Biochemist: The target is a Radical SAM core domain-containing protein: MSSIIYGPVPSWRLGRSLGVDLLTGDGKTCSFDCIYCQLGRTARRLAVRAEFVPLSALARELEGARNVPADYVTFSGMGEPTLASNLGDALRLAREVLGLPTAVLTNSSLMAREDVRRELAYADVVVAKLDAPDEQLFRRINQALPSFSLTEIVESIELFRTAYTGKLALQIMFVEANRDAARSMAAIAGKLSPDEVQINTPLRPCPVRPLTTDEIAAIREEFRMLPNVVTVYDAVRPEVVAIDVLETRRRRPET

The starting nanobody, numbered sequentially along its chain, is: QVQLVESGGGLVQAGGSLRLSCVVSGSISSNNIMGWYRQAPGKQRELVAAITSSGLTNYVDSVKGRFTISKDNAKKTVYLQMNSLKPEDTADYFCNLKSLGYPRYEVWGQGTQVTVSS

Computed backbone of the complex, before any changes:
């Protein structure tokens, strides 16, 4: 039986990150099929929300994790957390039981839904991913179904910004396919007014090569007018001891 | 120079309806968020409703199901249809525009008073 909780893992932005996987299936459950994803191809491609794990099962695992050293409880795992219809209740439960701040890592695809924006607002940190400045590159990188609109996703992040009082970070995964879009992405980031821009490239094994430190530095230069920009190469990674190495590797392969 | 002019406020009995209008003048980016905010005496200005270029909306919980925000792009006008009005809806209502284009900017209207009598 797959656990719901995994890690803690070292997070370049969240310290010792205790993971919660509300999807827990035998493969990736996601709205996208990104070319860079370390979890491989999406096994279950969904665009609608459902309950995948009961809140009572999460409550039991959270009780067992009360004494695990961690800085954040992070909702991520084997796919897109906003597909879980009980995400909001899970966020509140995790904070109540563990007394730790919560974070959600999301590909932003479902943020056009009001219920998703409301539930994300329970988190202390929302890391919203945005990898493309236009629809063509969006389709190429994120492999999104035609029902998803990049314009609508960008607008939904901005709408979320207007009401959200926690920390909004914008994470951009740079790979060969989008490396030349850095200036366009910086313009969009400026419009979204995130508290932090996180320039990422896939350092763990995945289907595409990571960009080098020099390539990421050139990309970072295009963001110089924004007040808070970090890159994956700048980060300090804390020492952690995972509660279950195998369950952790299922969510973080080759780590 | 972008300006926002509100109209449609006034005095109404509890349970009644009003429709606020906000006319935009000047050149604006097609990508924007427009909204209505309100401020009661001695209180902070609060969001009431917002609408994006693609039609996504947000409402404060206290008005959900009673208020509807909409826009007419041809008339450059944003509306707030306010139904089932309550005395606690009494406030100055302000139109707001946030440009999603470049440069990013924000514009406020002068406001229109809504008074709901019991």
């Amino acid at each position: 039986m797959s656990s719901i909780i995994y890690g803690p893992v070292p997070s370049w932005r969240l310290g010792r990150s205790l993971g919660v996987d509300l999807l827990t299936g035998d493969g990736k459950t996601c709205s996208f099929d990104c070319i860079y994803c370390q979890l491989g191809r999406t096994a279950r491609r969904l665009a609608v929300r459902a309950e995948f794990v009961p809140l009572s099962a999460l409550a039991r695992e959270l009780e067992g994790a009360r004494n695990v050293p961690a800085d954040y409880v992070t909702f991520s795992g084997m796919g897109e957390p906003t597909l879980a219809s009980n995400l909001g209740d899970a966020l509140r439960l995790a904070r109540e039981v563990l007394g730790l701040p919560t974070a959600v890592l999301t590909n932003s695809s479902l943020m056009a839904r009001e219920d998703v924006r409301r539930e994300l607002a329970y988190a202390d940190v929302v890391v919203a991913k945005l990898d493309a400045p236009d629809e063509q590159l969006f389709r190429r990188i994120n492999q999104a179904l035609p029902s998803f609109s990049l314009t609508e996703i960008v607008e939904s992040i901005e709408l979320f910004r207007t009401a959200y009082t926690g920390k909004l970070a914008l994470q951009i995964m740079f790979v060969e396919a989008n490396r030349d879009a850095a200036r366009s992405m910086a313009a969009i980031a400026g419009k979204l007014s995130p508290d932090e821009v996180q320039i990422n490239t896939p350092l763990r094994p995945c289907p595409v090569r990571p960009l080098t430190t020099d390539e990421i530095a050139a990309i970072r230069e295009e963001f110089r007018m924004l007040p808070n920009v970090v890159t994956v190469y700048d980060a300090v990674r804390p020492e952690v001891v995972a509660i279950d190495v195998l369950e952790t590797r299922r969510r973080r392969p080759e780590t | 120079q972008v300006q926002l002019v509100e109209s449609g406020g006034g005095l109404v009995q509890a349970g009644g309806s009003l429709r606020l209008s906000c006319v935009v003048s000047g050149s604006i980016s097609s990508n924007n968020i427009m909204g209505w905010y309100r401020q009661a005496p001695g209180k902070q200005r609060e969001l009431v409703a917002a609408i994006t270029s693609s039609g996504l909306t947000n409402y404060v919980d206290s008005v959900k199901g009673r208020f509807t925000i909409s826009k007419d792009n041809a008339k450059k006008t944003v509306y707030l249809q306010m139904n089932s009005l309550k005395p606690e809806d009494t406030a100055d209502y302000f139109c707001n525009l946030k440009s999603l284009g470049y440069p990013r900017y924000e514009v406020w209207g002068q406001g229109t008073q809504v008074t709901v009598s019991s």

Structural biologist: All structures and outcomes here come from computational prediction, not from measurement.

Biochemist: What does K98Y do in the binder's CDR3?

Structural biologist: It ranks lower, so the starting design remains our template. K98 only grazes target T162, and with tyrosine the binder cannot be placed reliably. Losing a positive charge near an acidic surface may matter, but the contacts don't establish that.

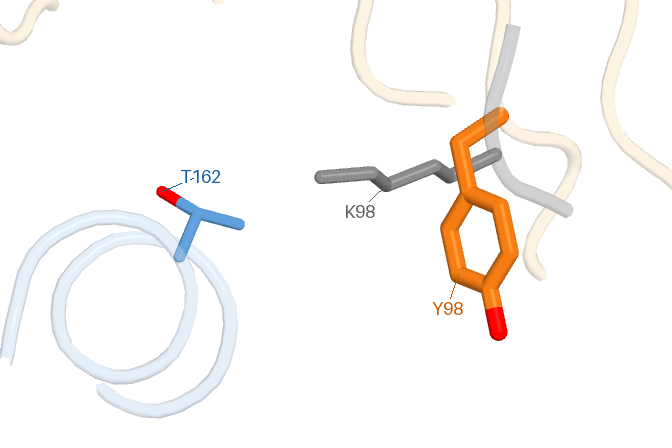
K98Y beside target T162, with the old side chain gray, the new one orange and target residues blue. Here and below, any dashes link polar atoms that lie close in one sampled model; the discussion ignores those that don't recur across predictions.

Biochemist: What about L100R, G101K and Y102I together, also in CDR3?

Structural biologist: They are predicted to be neutral, and the template stays. L100 rests against target E158, while arginine adds salt bridges to target E155 and E158 and a backbone hydrogen bond to K191. Binder S53 also gains a hydrogen bond to target E155, and positions 101 and 102 contribute little contact either way. The new charge pairs may only repay the cost of shedding water.

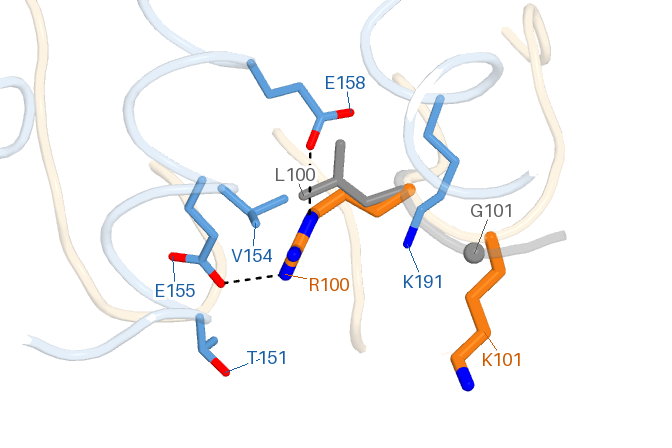
L100R and G101K with target E155, E158 and K191.

Biochemist: And L100F alone?

Structural biologist: Computed binding goes up, and this variant becomes the template. Where leucine lies against target E158, phenylalanine lies against target K191. The long hydrocarbon stem of a lysine plausibly makes a good surface for an aromatic ring.

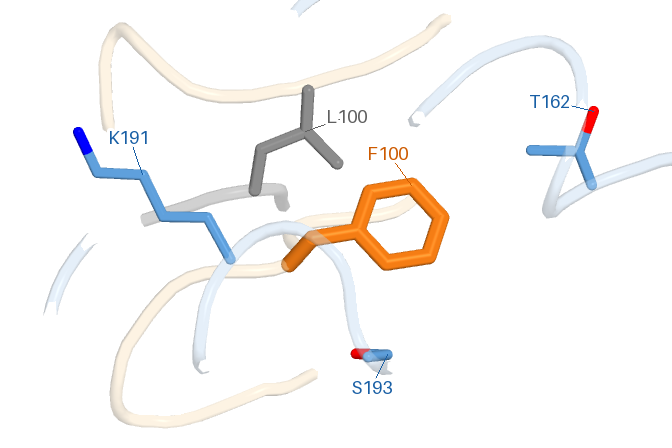
L100F near target T162, K191 and S193, with the old binder laid onto the new pose.

Biochemist: How does G101S fare next door?

Structural biologist: It ranks about the same and is not kept. Glycine just brushes target K191, and serine finds no lasting partner, so its hydroxyl seems to have little to do.

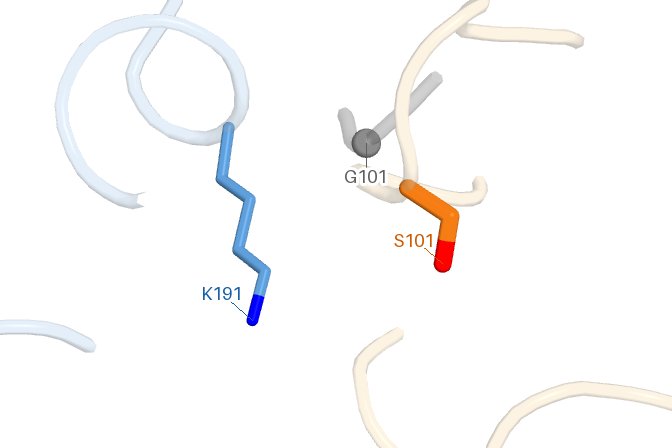
G101S beside target K191.

Biochemist: Suppose N31S and I33V in CDR1 are combined with N58L in CDR2.

Structural biologist: Predicted affinity increases greatly, and all three enter the template. N31 hardly reaches target K191, whereas S31 hydrogen-bonds to target E155. The smaller V33 sits against target E155 and E158 instead of E158 and L159. Position 58 gives up a hydrogen bond to target R117 but keeps L159 and adds A163, nonpolar neighbours that suit leucine.

Binder N32 and S53 also gain hydrogen bonds to target E155. The loops may be settling more closely around that glutamate, though no single edit can take the credit.

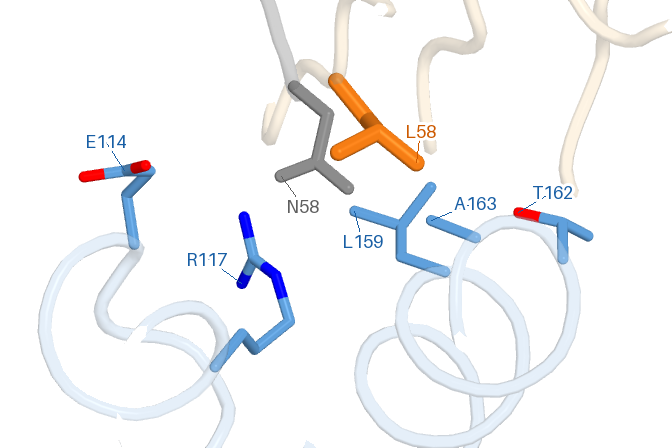
N58L with target R117, L159, T162 and A163.

Biochemist: What happens with S30R, L56D and F100A, one in each CDR?

Structural biologist: The variant ranks far lower and is dropped. No dependable binding arrangement emerges. In the template, S30 skims target E155, L56 covers target A112 and E152, and F100 now nestles among target V154, E158, K191 and L192. Alanine removes the ring, and aspartate could repel target E152, but these effects cannot be separated from that of S30R.

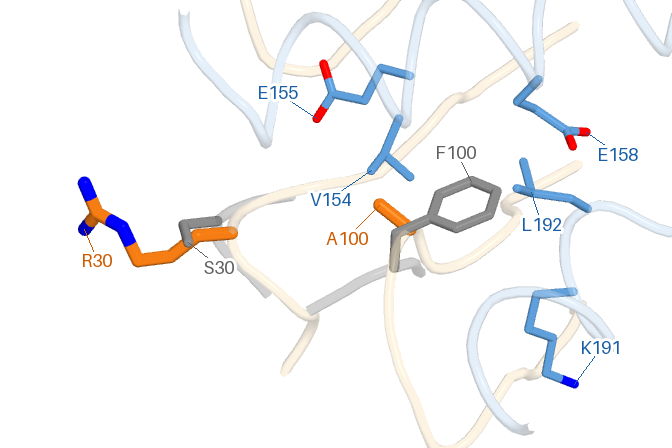
F100A and S30R near target V154, E155, E158, K191 and L192, with the variant laid onto the earlier design's pose.

Biochemist: What does R104F do in CDR3?

Structural biologist: It is predicted to stabilize the complex and is carried forward. In the template, arginine lies on target A187 and I188, which offer its charge nothing. Phenylalanine keeps both and adds target K191, while binder L56 picks up target S156. A nonpolar ring probably matches this patch better.

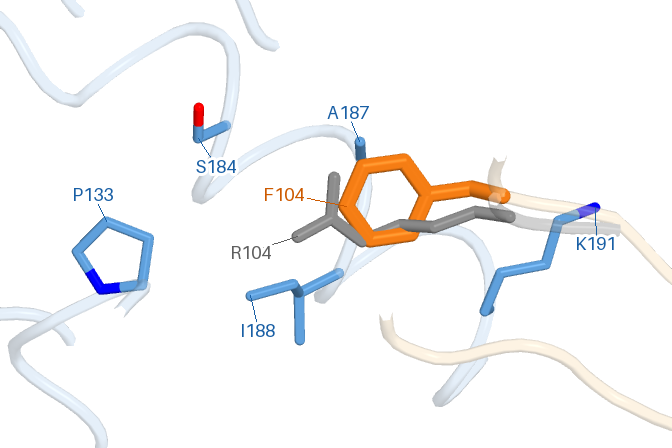
R104F with target A187, I188 and K191.

Biochemist: And A50L in CDR2?

Structural biologist: That ranks higher and joins the template. Alanine scarcely reaches target L159, but leucine presses against both L159 and T162 on that helix. The longer side chain appears to fill space that the methyl group leaves empty.

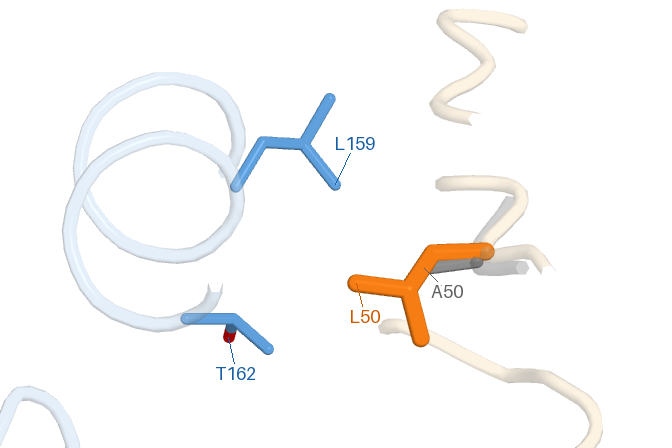
A50L beside target L159 and T162.

Biochemist: Does L56I, in the same loop, make a difference?

Structural biologist: Computed binding is essentially unchanged, so leucine stays. It touches target A112, E152, S156 and L159, while isoleucine retains only A112 and E152. Binder S54 trades its packing against target E152 for a hydrogen bond, and both binder T52 and the S54 backbone lose bonds to target E155. The contacts don't show why these losses are tolerated.

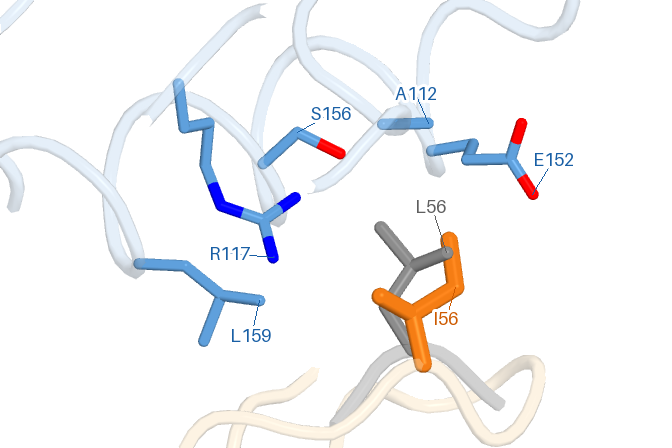
L56I with target A112, E152, S156 and L159.

Biochemist: Back in CDR3, what about F100Y?

Structural biologist: Predicted affinity decreases, and the template keeps phenylalanine. Tyrosine contacts the same target residues, V154, E158, K191 and L192, and even adds hydrogen bonds to E158 and the K191 backbone. Taking its hydroxyl out of water may cost more than those bonds return.

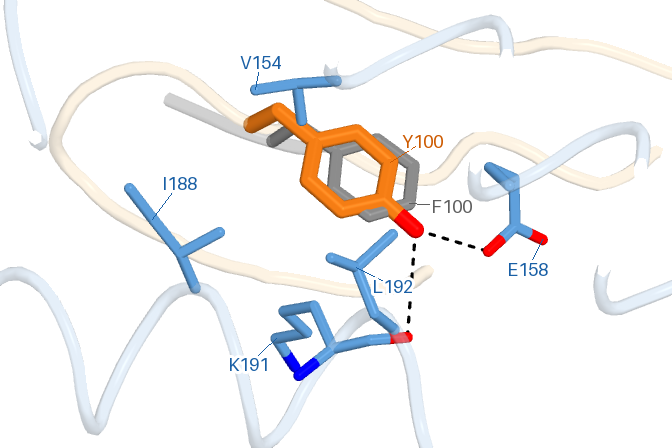
F100Y among target V154, E158, K191 and L192.

Biochemist: How does F104Q compare with the template?

Structural biologist: It is predicted to be deleterious and is set aside. Glutamine reaches target A187, I188 and K191 just as phenylalanine does. With the partners unchanged, the likely difference is that a flexible polar amide covers them less well than a broad hydrophobic ring.

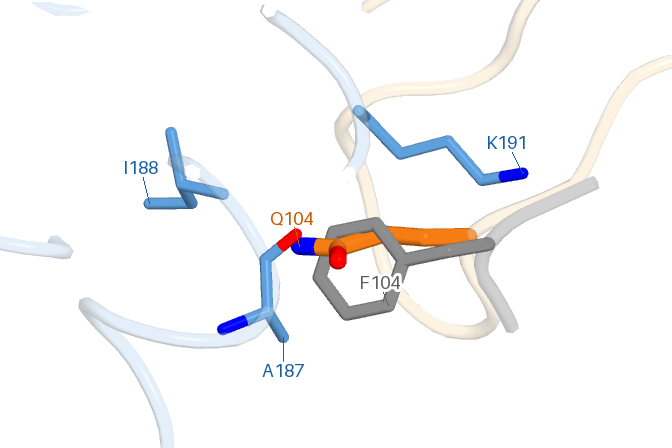
F104Q against target A187, I188 and K191.

Biochemist: What does S31Y do in CDR1?

Structural biologist: Computed binding goes down, so serine remains. Its hydrogen bond to target E155 gives way to tyrosine lying across target T151, V154 and E155. Binder T52 and the S54 backbone also lose bonds to that glutamate, although S54 gains one to target E152 and binder L58 reaches target A163. The bulky ring may disturb the polar network around E155.

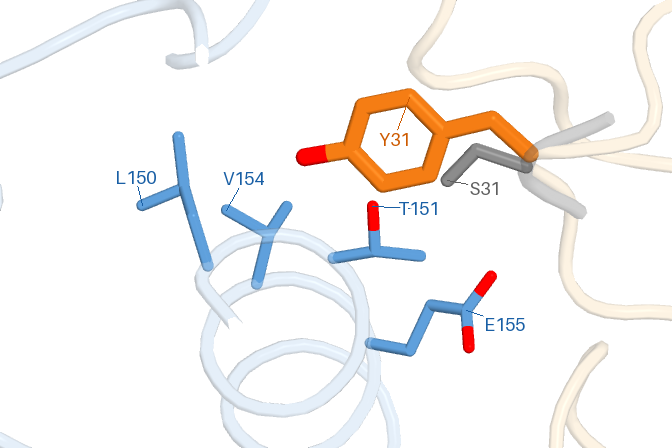
S31Y with target T151, V154 and E155.

Biochemist: And T52G in CDR2?

Structural biologist: The edit is predicted to be neutral and is not adopted. Threonine hydrogen-bonds to target E155 and rests on E155 and L159, while glycine makes only glancing contact with E155. Binder S31 loses its bond to that glutamate too. Binder V33 gains contact with target L159, which may partly compensate.

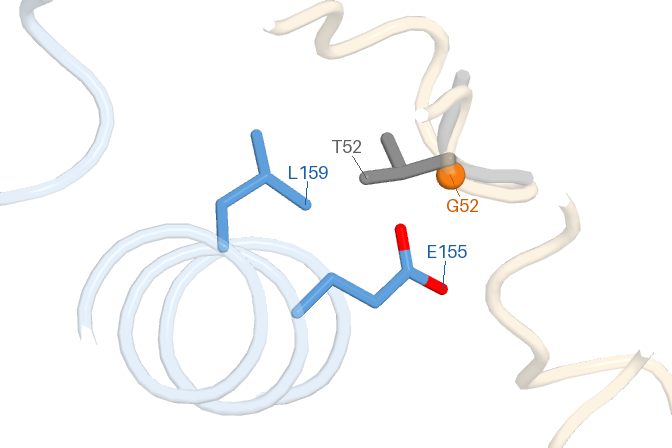
T52G beside target E155 and L159.

Biochemist: What happens with F100H in CDR3?

Structural biologist: Predicted affinity decreases sharply, leaving the template as it is. On the target, histidine keeps E158 and K191, adds E155 and makes a backbone hydrogen bond to K191, but loses the nonpolar V154 and L192. Binder N32 and V33 lose contacts with target E155, and framework L47 leaves target T162, though binder T57 gains a backbone bond to target R117. The smaller, more polar ring seems to anchor the loop poorly, with effects across the interface.

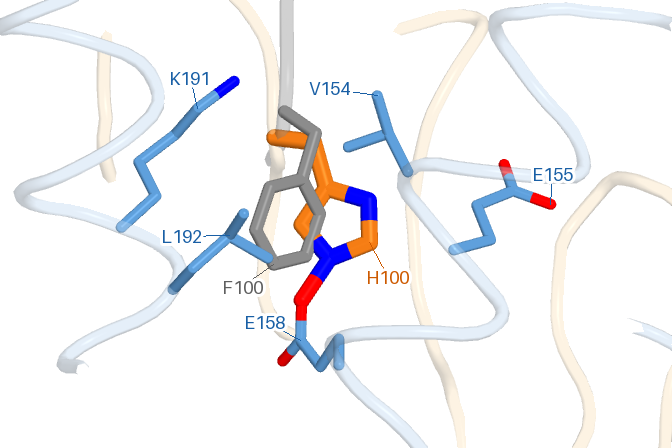
F100H with target V154, E155, E158, K191 and L192.

Biochemist: How about F104E?

Structural biologist: It is predicted to destabilize the complex strongly, so F104 stays. Glutamate retains contact with target K191 but loses A187 and I188, and no salt bridge to the lysine appears. A carboxylate is probably ill suited to this largely nonpolar patch, even with a positive charge nearby.

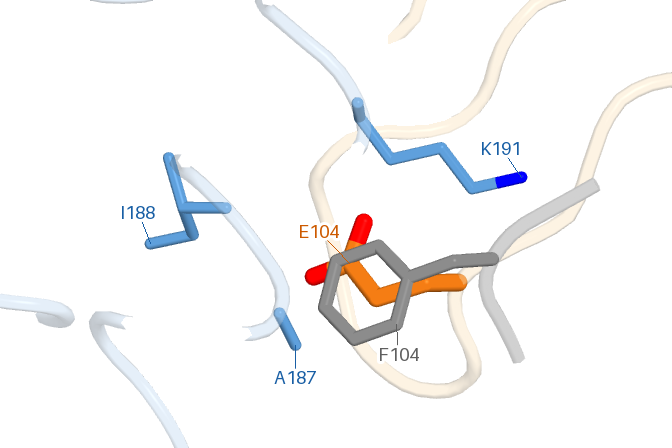
F104E near target A187, I188 and K191.

Biochemist: What about S31Y in CDR1 together with T52I and S54Y in CDR2?

Structural biologist: That variant ranks far lower and is not carried forward. In the template, all three residues hydrogen-bond to target E155, with T52 also touching target L159 and S54 touching target E152. The variant has no trustworthy placement, so its contacts are unknown. Larger side chains plausibly crowd out the glutamate, but their shares in the drop are unclear.

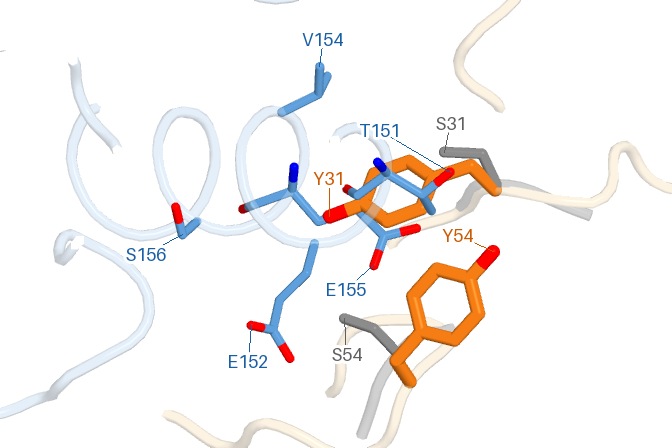
S54Y and S31Y near target T151, E152 and E155, with the variant laid onto the earlier design's pose.

Biochemist: Which design is best overall?

Structural biologist: The one carrying N31S, I33V, A50L, N58L, L100F and R104F. It ranks far higher than the start, and its interface is predicted with confidence. Its sequence is: QVQLVESGGGLVQAGGSLRLSCVVSGSISSSNVMGWYRQAPGKQRELVALITSSGLTLYVDSVKGRFTISKDNAKKTVYLQMNSLKPEDTADYFCNLKSFGYPFYEVWGQGTQVTVSS

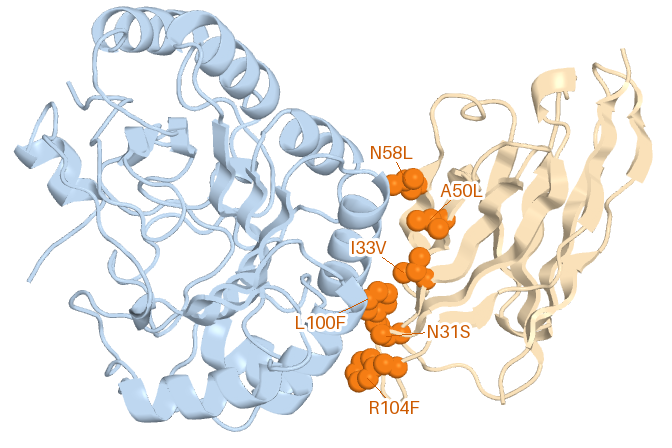
The whole final complex, with the target pale blue, the binder pale orange and side chains that differ from the start as orange spheres.

Biochemist: So what does this target want from a binder?

Structural biologist: The predictions favor hydrophobic cover for its helices, around a polar cradle for target E155. In CDR3, phenylalanine does best among the residues tried at 100, against target V154, E158, K191 and L192, and at 104, against target A187, I188 and K191. In CDR2, leucines at 50, 56 and 58 gather around target L159, with isoleucine tolerated at 56.

The cradle uses small hydroxyl side chains at binder positions 31, 52, 53 and 54, plus the N32 backbone, with V33 alongside. Glycine is tolerated at 52, so not every bond appears essential. Binder K98 and framework K64 form salt bridges with target E158 and E114, respectively, in the final model, although K64 is never varied.

The predictions disfavor tyrosine at 98, bulky residues around the cradle, more polar rings at 100, and polar or charged side chains at 104. Extra hydrogen bonds or salt bridges alone do not assure a higher rank, especially where they come at the expense of nonpolar contact.